The target is ribose 5-phosphate isomerase B: MKIFIGSDHAGFGVKGELIEYLKSLPYEAFDCGPYEYNHEDDYPDFISQVAREVSNDPLNSRGIILGFSGQGEAMVANRFPNVRCAVFYGGTKHILTLSREHNDANMLSIGAHFVTTQEAKQAVELWLHTDFTNEERHIRRIKKIEQYD

The starting binder is a nanobody, numbered sequentially along its chain: EVQLVESGGGLVQPGGSLRLSCAASGFTVSKALISWVRQAPGKGLEWIGKILALGSAVYNPSLKSLVTISRDNSKNTLYLQMNSLRAEDTATYYCAKSKKKVGPYPDGLSGLDYWGQGTTVTVSS

In silico complex, binder last:
Amino acid sequence: MKIFIGSDHAGFGVKGELIEYLKSLPYEAFDCGPYEYNHEDDYPDFISQVAREVSNDPLNSRGIILGFSGQGEAMVANRFPNVRCAVFYGGTKHILTLSREHNDANMLSIGAHFVTTQEAKQAVELWLHTDFTNEERHIRRIKKIEQYD
Amino acid sequence: EVQLVESGGGLVQPGGSLRLSCAASGFTVSKALISWVRQAPGKGLEWIGKILALGSAVYNPSLKSLVTISRDNSKNTLYLQMNSLRAEDTATYYCAKSKKKVGPYPDGLSGLDYWGQGTTVTVSS
Repeated sequence: MKIFIGSDHAGFGVKGELIEYLKSLPYEAFDCGPYEYNHEDDYPDFISQVAREVSNDPLNSRGIILGFSGQGEAMVANRFPNVRCAVFYGGTKHILTLSREHNDANMLSIGAHFVTTQEAKQAVELWLHTDFTNEERHIRRIKKIEQYD
Repeated sequence: EVQLVESGGGLVQPGGSLRLSCAASGFTVSKALISWVRQAPGKGLEWIGKILALGSAVYNPSLKSLVTISRDNSKNTLYLQMNSLRAEDTATYYCAKSKKKVGPYPDGLSGLDYWGQGTTVTVSS
């Protein structure tokens, strides 16, 4: 499983901590940037790189993207075929498990302004280890989403 | 030497609650992937859930409302809290560890390499 990770300036610090965490484990993690802090950067420039990788290999890759609220990043990601991006900005972690179990989400967008680094690590750990249930109703609905790709 | 010892099983009335313990030695529970698994008499193994390195738990969706998995790092021990128990929850309960560290591994029963001896829970009037 390859893990692609990207952010804008608002997610830059949390992205760095997440990459360090993922590399301490048996994950194959790839940083899609930015590689230096730039207050003036634009999230589509980096998020699109993550989304493209997941779009090209949705079964064997996952994407983690970080921004201020995570909303714009998810909007970018969900423009790519085969990408199913969920958003987490704090609150109940049940939404993370549902995004995997019911929606087979292959990308997670994190609102770095609304979570601590520890919360982001915990969210990523839970999300990566939660499986899709493969229930017929979920498969059917996902196939309907794919009709709009 | 990796060792897992379950305890806390016994007889409980329907609707009751029970907490099982899994005492670990030879490794640190917060650095390992550890699952709870059960086996009802005459049935196959059923994966209950696992606890992750950062303390989040992942559950079998069929059992999610029944169980809570937790960990006490100072005691190197995992717990399985079971509530609203039914006769069908009668089983031997095991904790089991993968050789691999936490990561994207097959879920459920796959990759569980070290097992405890189990503790038996009987739910009966």

Every structure and effect reported here comes from a computed prediction, not a measurement.

## Mutant 1: positions 56 and 107

With Ser56Asp in the binder's CDR2 loop and Asp107Ser in CDR3, the modelled interface improves greatly. The starting design has no reliable placement on the target, whereas here Asp56 forms a salt bridge with target Lys93 and Ser107 hydrogen-bonds to target Asp131. Adding an acid near a lysine and removing one near an aspartate may both help, but their effects cannot be separated. This mutant becomes the running best.

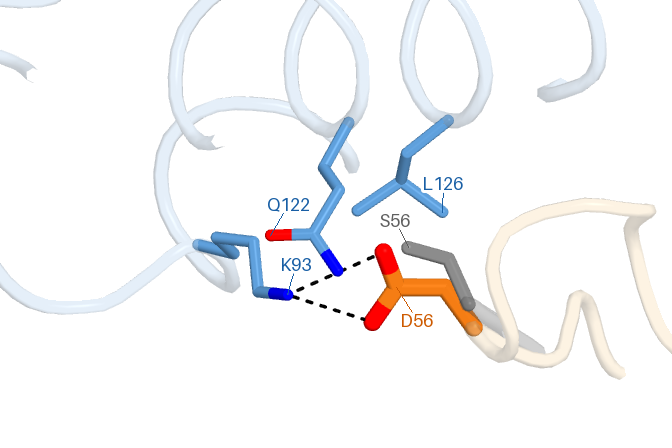
Ser56Asp near target Lys93, Gln122 and Leu126, with the old side chain gray, the new one orange and target residues blue. Dashes in these pictures mark polar contacts in a single prediction; the text goes by what most predictions agree on, which may be fewer bonds.

## Mutant 2: positions 52 and 55

Leu52Ile and Gly55Thr, both in CDR2, sharply reduce predicted binding. In the running best, Leu52 rests against target Glu125, Leu126 and His129, and Gly55 grazes Glu125. The mutant cannot be placed with confidence. Both new side chains branch close to the backbone, which may fit poorly against this target helix.

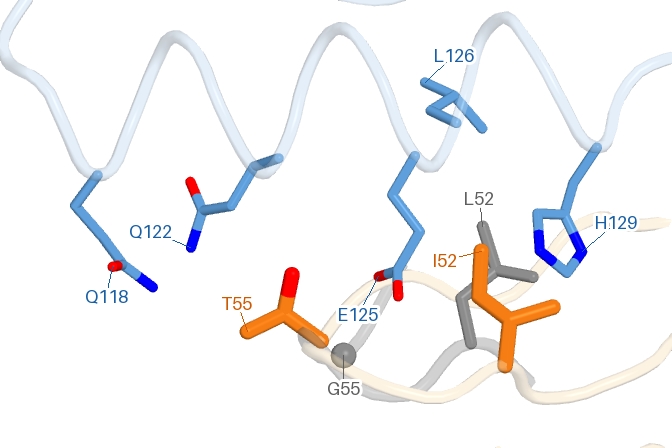
Leu52Ile and Gly55Thr with target Gln122, Glu125, Leu126 and His129.

## Mutant 3: positions 52 and 105

The combination of Leu52Tyr in CDR2 and Tyr105Ser in CDR3 underperforms badly in silico, leaving no dependable binding geometry. Tyr105 has no consistent target contact in the running best, while Leu52 lies against the helix, where an aromatic ring may be too bulky. Either change could be responsible.

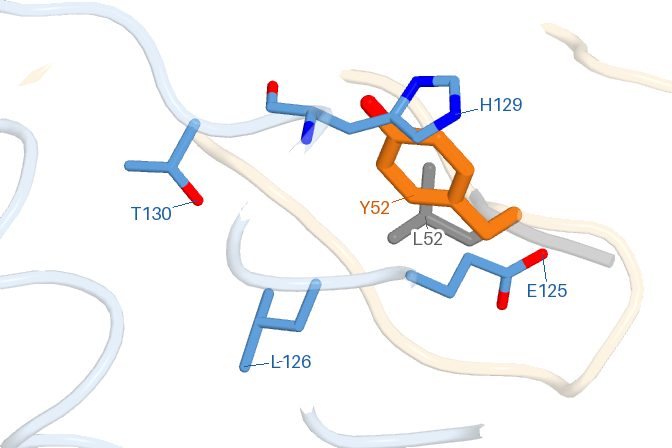
Leu52Tyr overlaid on the earlier design's pose, beside target Glu125, Leu126 and His129.

## Mutant 4: positions 53 and 54

Predicted affinity decreases steeply with the CDR2 changes Ala53Leu and Leu54Ser. Beforehand, the Ala53 backbone hydrogen-bonds to target Glu125, and Leu54 nestles among target Tyr21, Lys121, Gln122 and Glu125, with backbone hydrogen bonds to the last two. Afterwards, the binder's position is uncertain. A small, polar serine probably cannot replace leucine's nonpolar surface, although this pair does not isolate that effect.

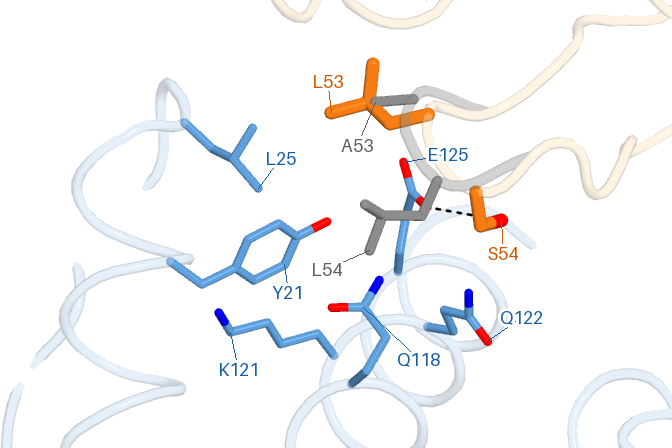
Ala53Leu and Leu54Ser with target Tyr21, Leu25, Lys121, Gln122 and Glu125.

## Mutant 5: position 53

Ala53Leu alone is predicted to be helpful and joins the running best. The backbone hydrogen bond to target Glu125 persists, so the contacts do not explain the gain, though extra nonpolar surface may contribute. The result points to Leu54Ser as the damaging change in mutant 4.

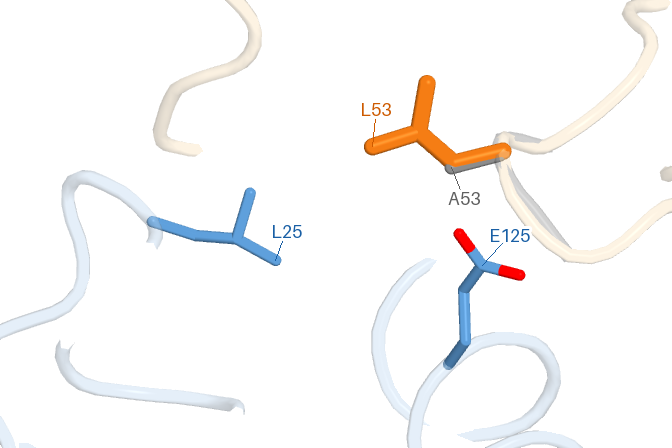
Ala53Leu beside target Leu25 and Glu125.

## Mutant 6: position 58

With Val58Leu in CDR2, the modelled interface deteriorates. Val58 contacts target His129, and the longer leucine also reaches target Leu126, but binder Lys50 loses its hydrogen bond to His129. The added bulk may disturb a polar contact worth more than the extra packing, and the running best keeps valine.

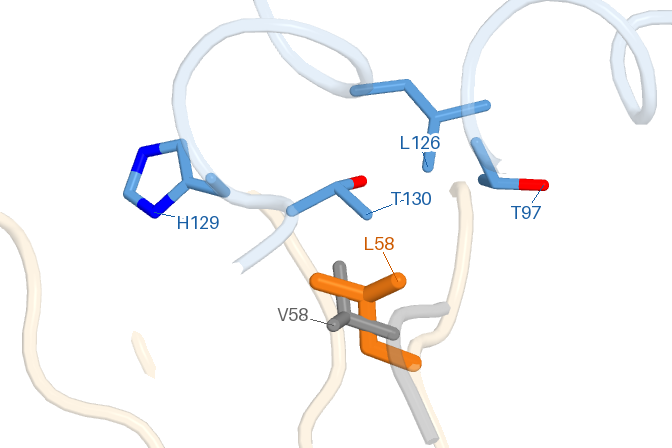
Val58Leu with target Thr97, Leu126, His129 and Thr130.

## Mutant 7: positions 54 and 105

Together, Leu54Asn in CDR2 and Tyr105Leu in CDR3 are predicted to be very harmful, and no well-defined complex emerges. In the running best, Tyr105 only brushes target His129, whereas Leu54 fits against target Tyr21 and the neighboring helix. Asparagine is near leucine in size but polar, so lost hydrophobic packing is a plausible cause, with the share of Tyr105Leu unknown.

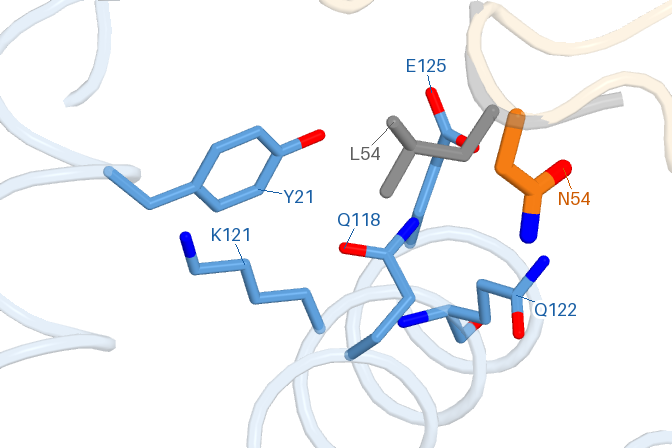
Leu54Asn overlaid on the earlier design's pose, near target Tyr21, Lys121, Gln122 and Glu125.

## Mutant 8: positions 52 and 54

Leu52Arg and Leu54Tyr greatly reduce predicted binding. Both CDR2 leucines lie against the target helix around Glu125, and their replacements yield no trustworthy arrangement. Arginine could in principle pair with that glutamate, but these sites may lack room for a long charged chain and an aromatic ring.

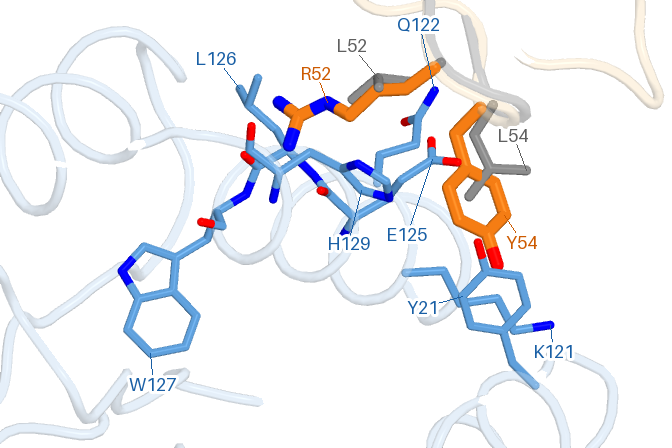
Leu52Arg and Leu54Tyr overlaid on the earlier design's pose, with target Tyr21, Gln122, Glu125, Leu126 and His129.

## Mutant 9: positions 53 and 105

When the reversion Leu53Ala accompanies Tyr105Ser, predicted affinity decreases markedly. Position 53 keeps its backbone hydrogen bond to target Glu125 and position 105 still skims target His129, but the hydrogen bond from binder Lys50 to His129 disappears. Undoing mutant 5 probably explains part of the drop, and its size suggests that Tyr105 matters more than its light contact implies.

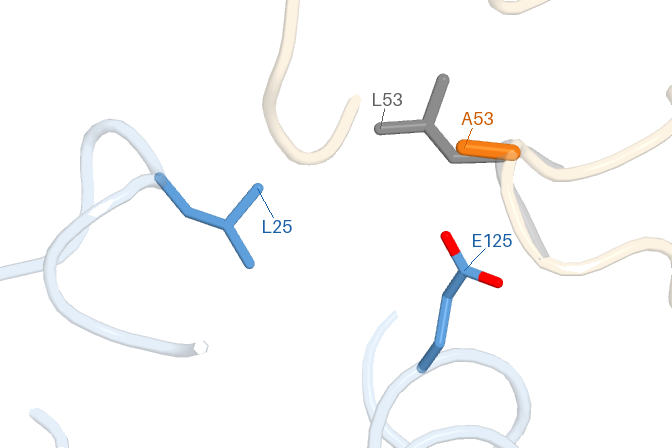
Leu53Ala beside target Leu25 and Glu125.

## Mutant 10: positions 54 and 105

The mutant carrying Leu54Ser and Tyr105Ser underperforms by a wide margin in silico and has no settled position on the target. Two large side chains become small and polar. As in mutant 4, losing the Leu54 packing around target Tyr21 is a likely cause, and removing the Tyr105 ring may add to it.

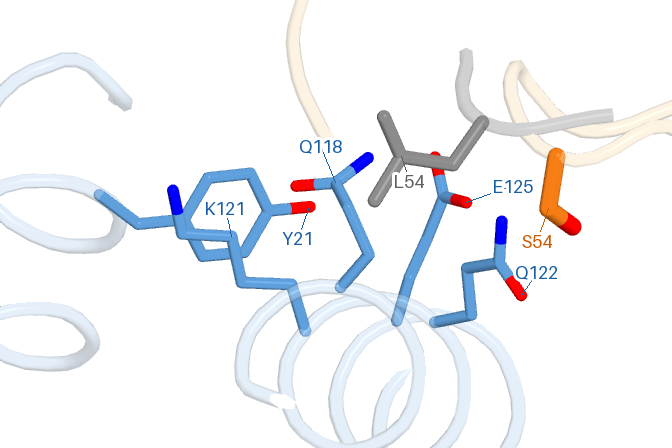
Leu54Ser with target Tyr21, Gln118, Lys121, Gln122 and Glu125.

## Mutant 11: positions 52 and 105

The modelled interface deteriorates severely with Leu52His and Tyr105Leu, and the new contacts cannot be assigned reliably. Histidine is flatter and more polar than leucine, so it may sit poorly against target Leu126 and His129. Replacing Tyr105, which lightly touches His129, could also contribute.

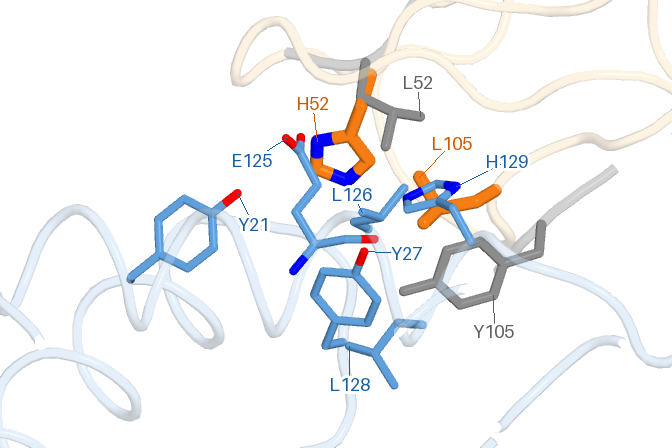
Leu52His and Tyr105Leu overlaid on the earlier design's pose, with target Tyr27, Glu125, Leu126, Leu128 and His129.

## Mutant 12: position 52

Leu52Glu is predicted to be strongly harmful. This single change is enough to leave the binder without a credible placement. It puts a carboxylate where leucine meets target Glu125, Leu126 and His129, probably both sacrificing nonpolar contact and repelling Glu125.

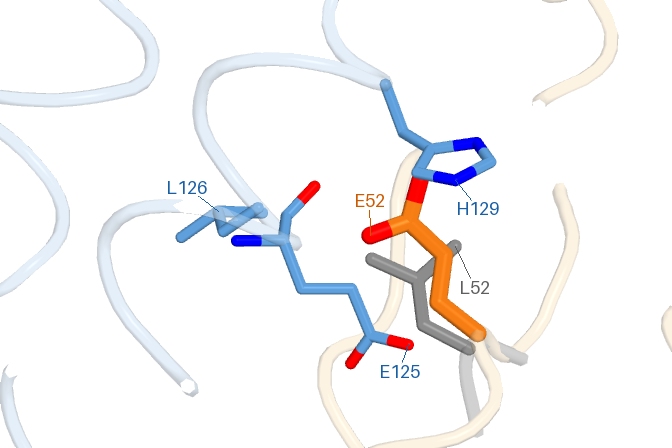
Leu52Glu overlaid on the earlier design's pose, beside target Glu125, Leu126 and His129.

## Mutant 13: positions 53 and 107

With Leu53Asp in CDR2 and Ser107Tyr in CDR3, predicted binding is much reduced. Asp53 retains the backbone hydrogen bond to target Glu125 but brings a negative charge close to that acidic side chain. Ser107 lightly contacts target His129 and Asp131 in the running best, while Tyr107 finds no stable partner. Repulsion is a likely cause, possibly compounded by the change at 107.

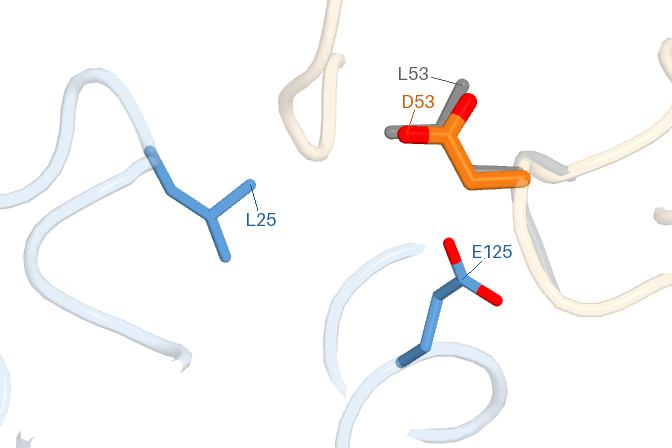
Leu53Asp beside target Leu25 and Glu125.

## Mutant 14: position 54

Leu54Gly causes a large decrease in predicted affinity. The backbone hydrogen bonds to target Gln122 and Glu125 survive, but packing against these residues and target Tyr21 and Lys121 is gone. The leucine side chain therefore appears important in its own right, and glycine may also loosen the loop.

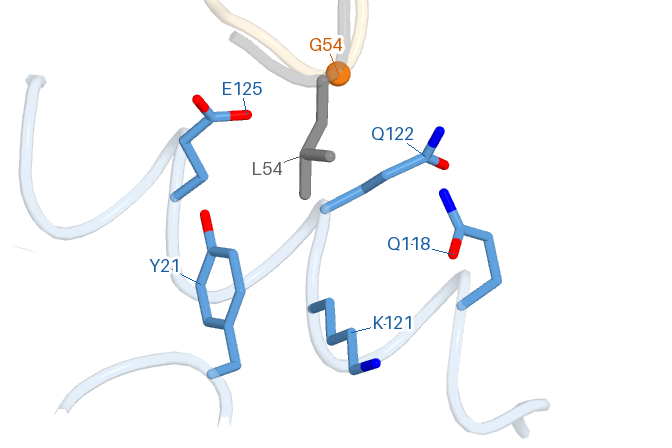
Leu54Gly with target Tyr21, Lys121, Gln122 and Glu125.

## Mutant 15: positions 33 and 101

With Leu33Tyr in CDR1 and Lys101Val in CDR3, predicted binding is improved. Leu33 scarcely reaches target His129, whereas Tyr33 lies against it and forms a hydrogen bond. Lys101 has no regular partner, but Val101 meets the nonpolar ring of target Pro26. Binder Pro104 also gains contact with His129. Either change could account for the benefit, and both are kept.

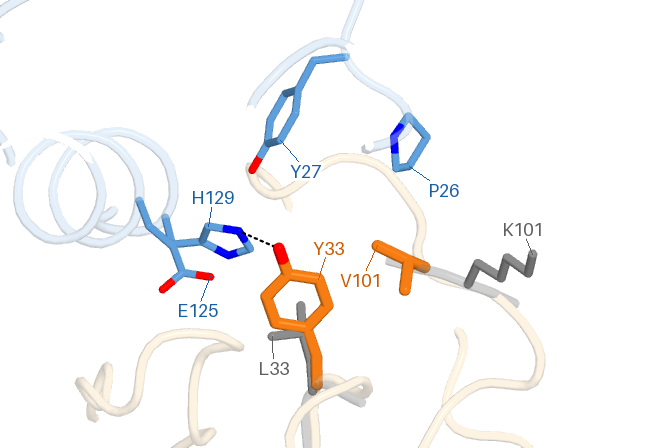
Leu33Tyr and Lys101Val with target Pro26, Tyr27, Glu125 and His129.

## The final design and the target's preferences

Mutant 15 is the best design overall, carrying Leu33Tyr, Ala53Leu, Ser56Asp, Lys101Val and Asp107Ser. It far outperforms the starting design in silico, and its interface is confidently predicted.

Its sequence is: EVQLVESGGGLVQPGGSLRLSCAASGFTVSKAYISWVRQAPGKGLEWIGKILLLGDAVYNPSLKSLVTISRDNSKNTLYLQMNSLRAEDTATYYCAKSKKVVGPYPSGLSGLDYWGQGTTVTVSS

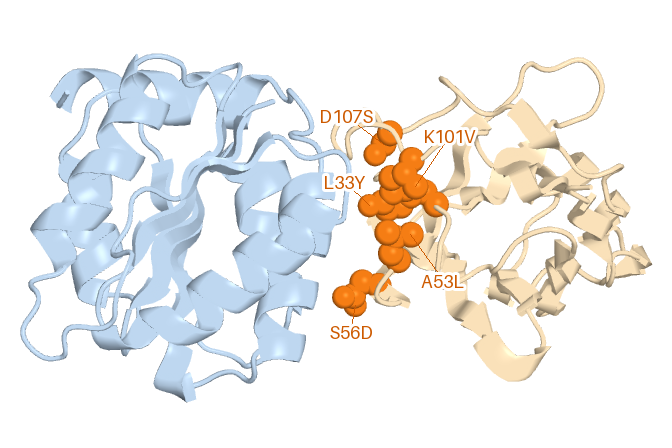
The final complex, with the target pale blue, the binder pale orange and side chains that differ from the start as orange spheres.

The predictions favor a run of CDR2 leucines against the target helix bearing Glu125. Binder Leu52 covers target Glu125, Leu126 and His129, Leu53 contacts target Leu25 in the final model, and Leu54 fits against target Tyr21, Lys121 and Gln122. Backbone hydrogen bonds from positions 53 and 54 tie the loop to the helix.

Target His129 is a second focus, hydrogen-bonded by binder Tyr33, Lys50 and the Pro104 backbone, and flanked by the compact Val58. In CDR3, the favored design places nonpolar or aromatic side chains on the target: Val101 on Pro26, Pro104 on Tyr27 and Leu128, and Tyr105 on Met1 and Leu128. Its polar residues are complementary, with binder Asp56, Lys64 and Ser107 meeting target Lys93, Glu101 and Asp131, respectively.

The predictions disfavor acidic side chains near target Glu125, loss of the side chain at binder position 54, and lengthening Val58 to leucine. Every mutant that replaces Leu52, Leu54 or Tyr105 fares far worse in silico, so all three are best retained, although Tyr105 is never changed alone.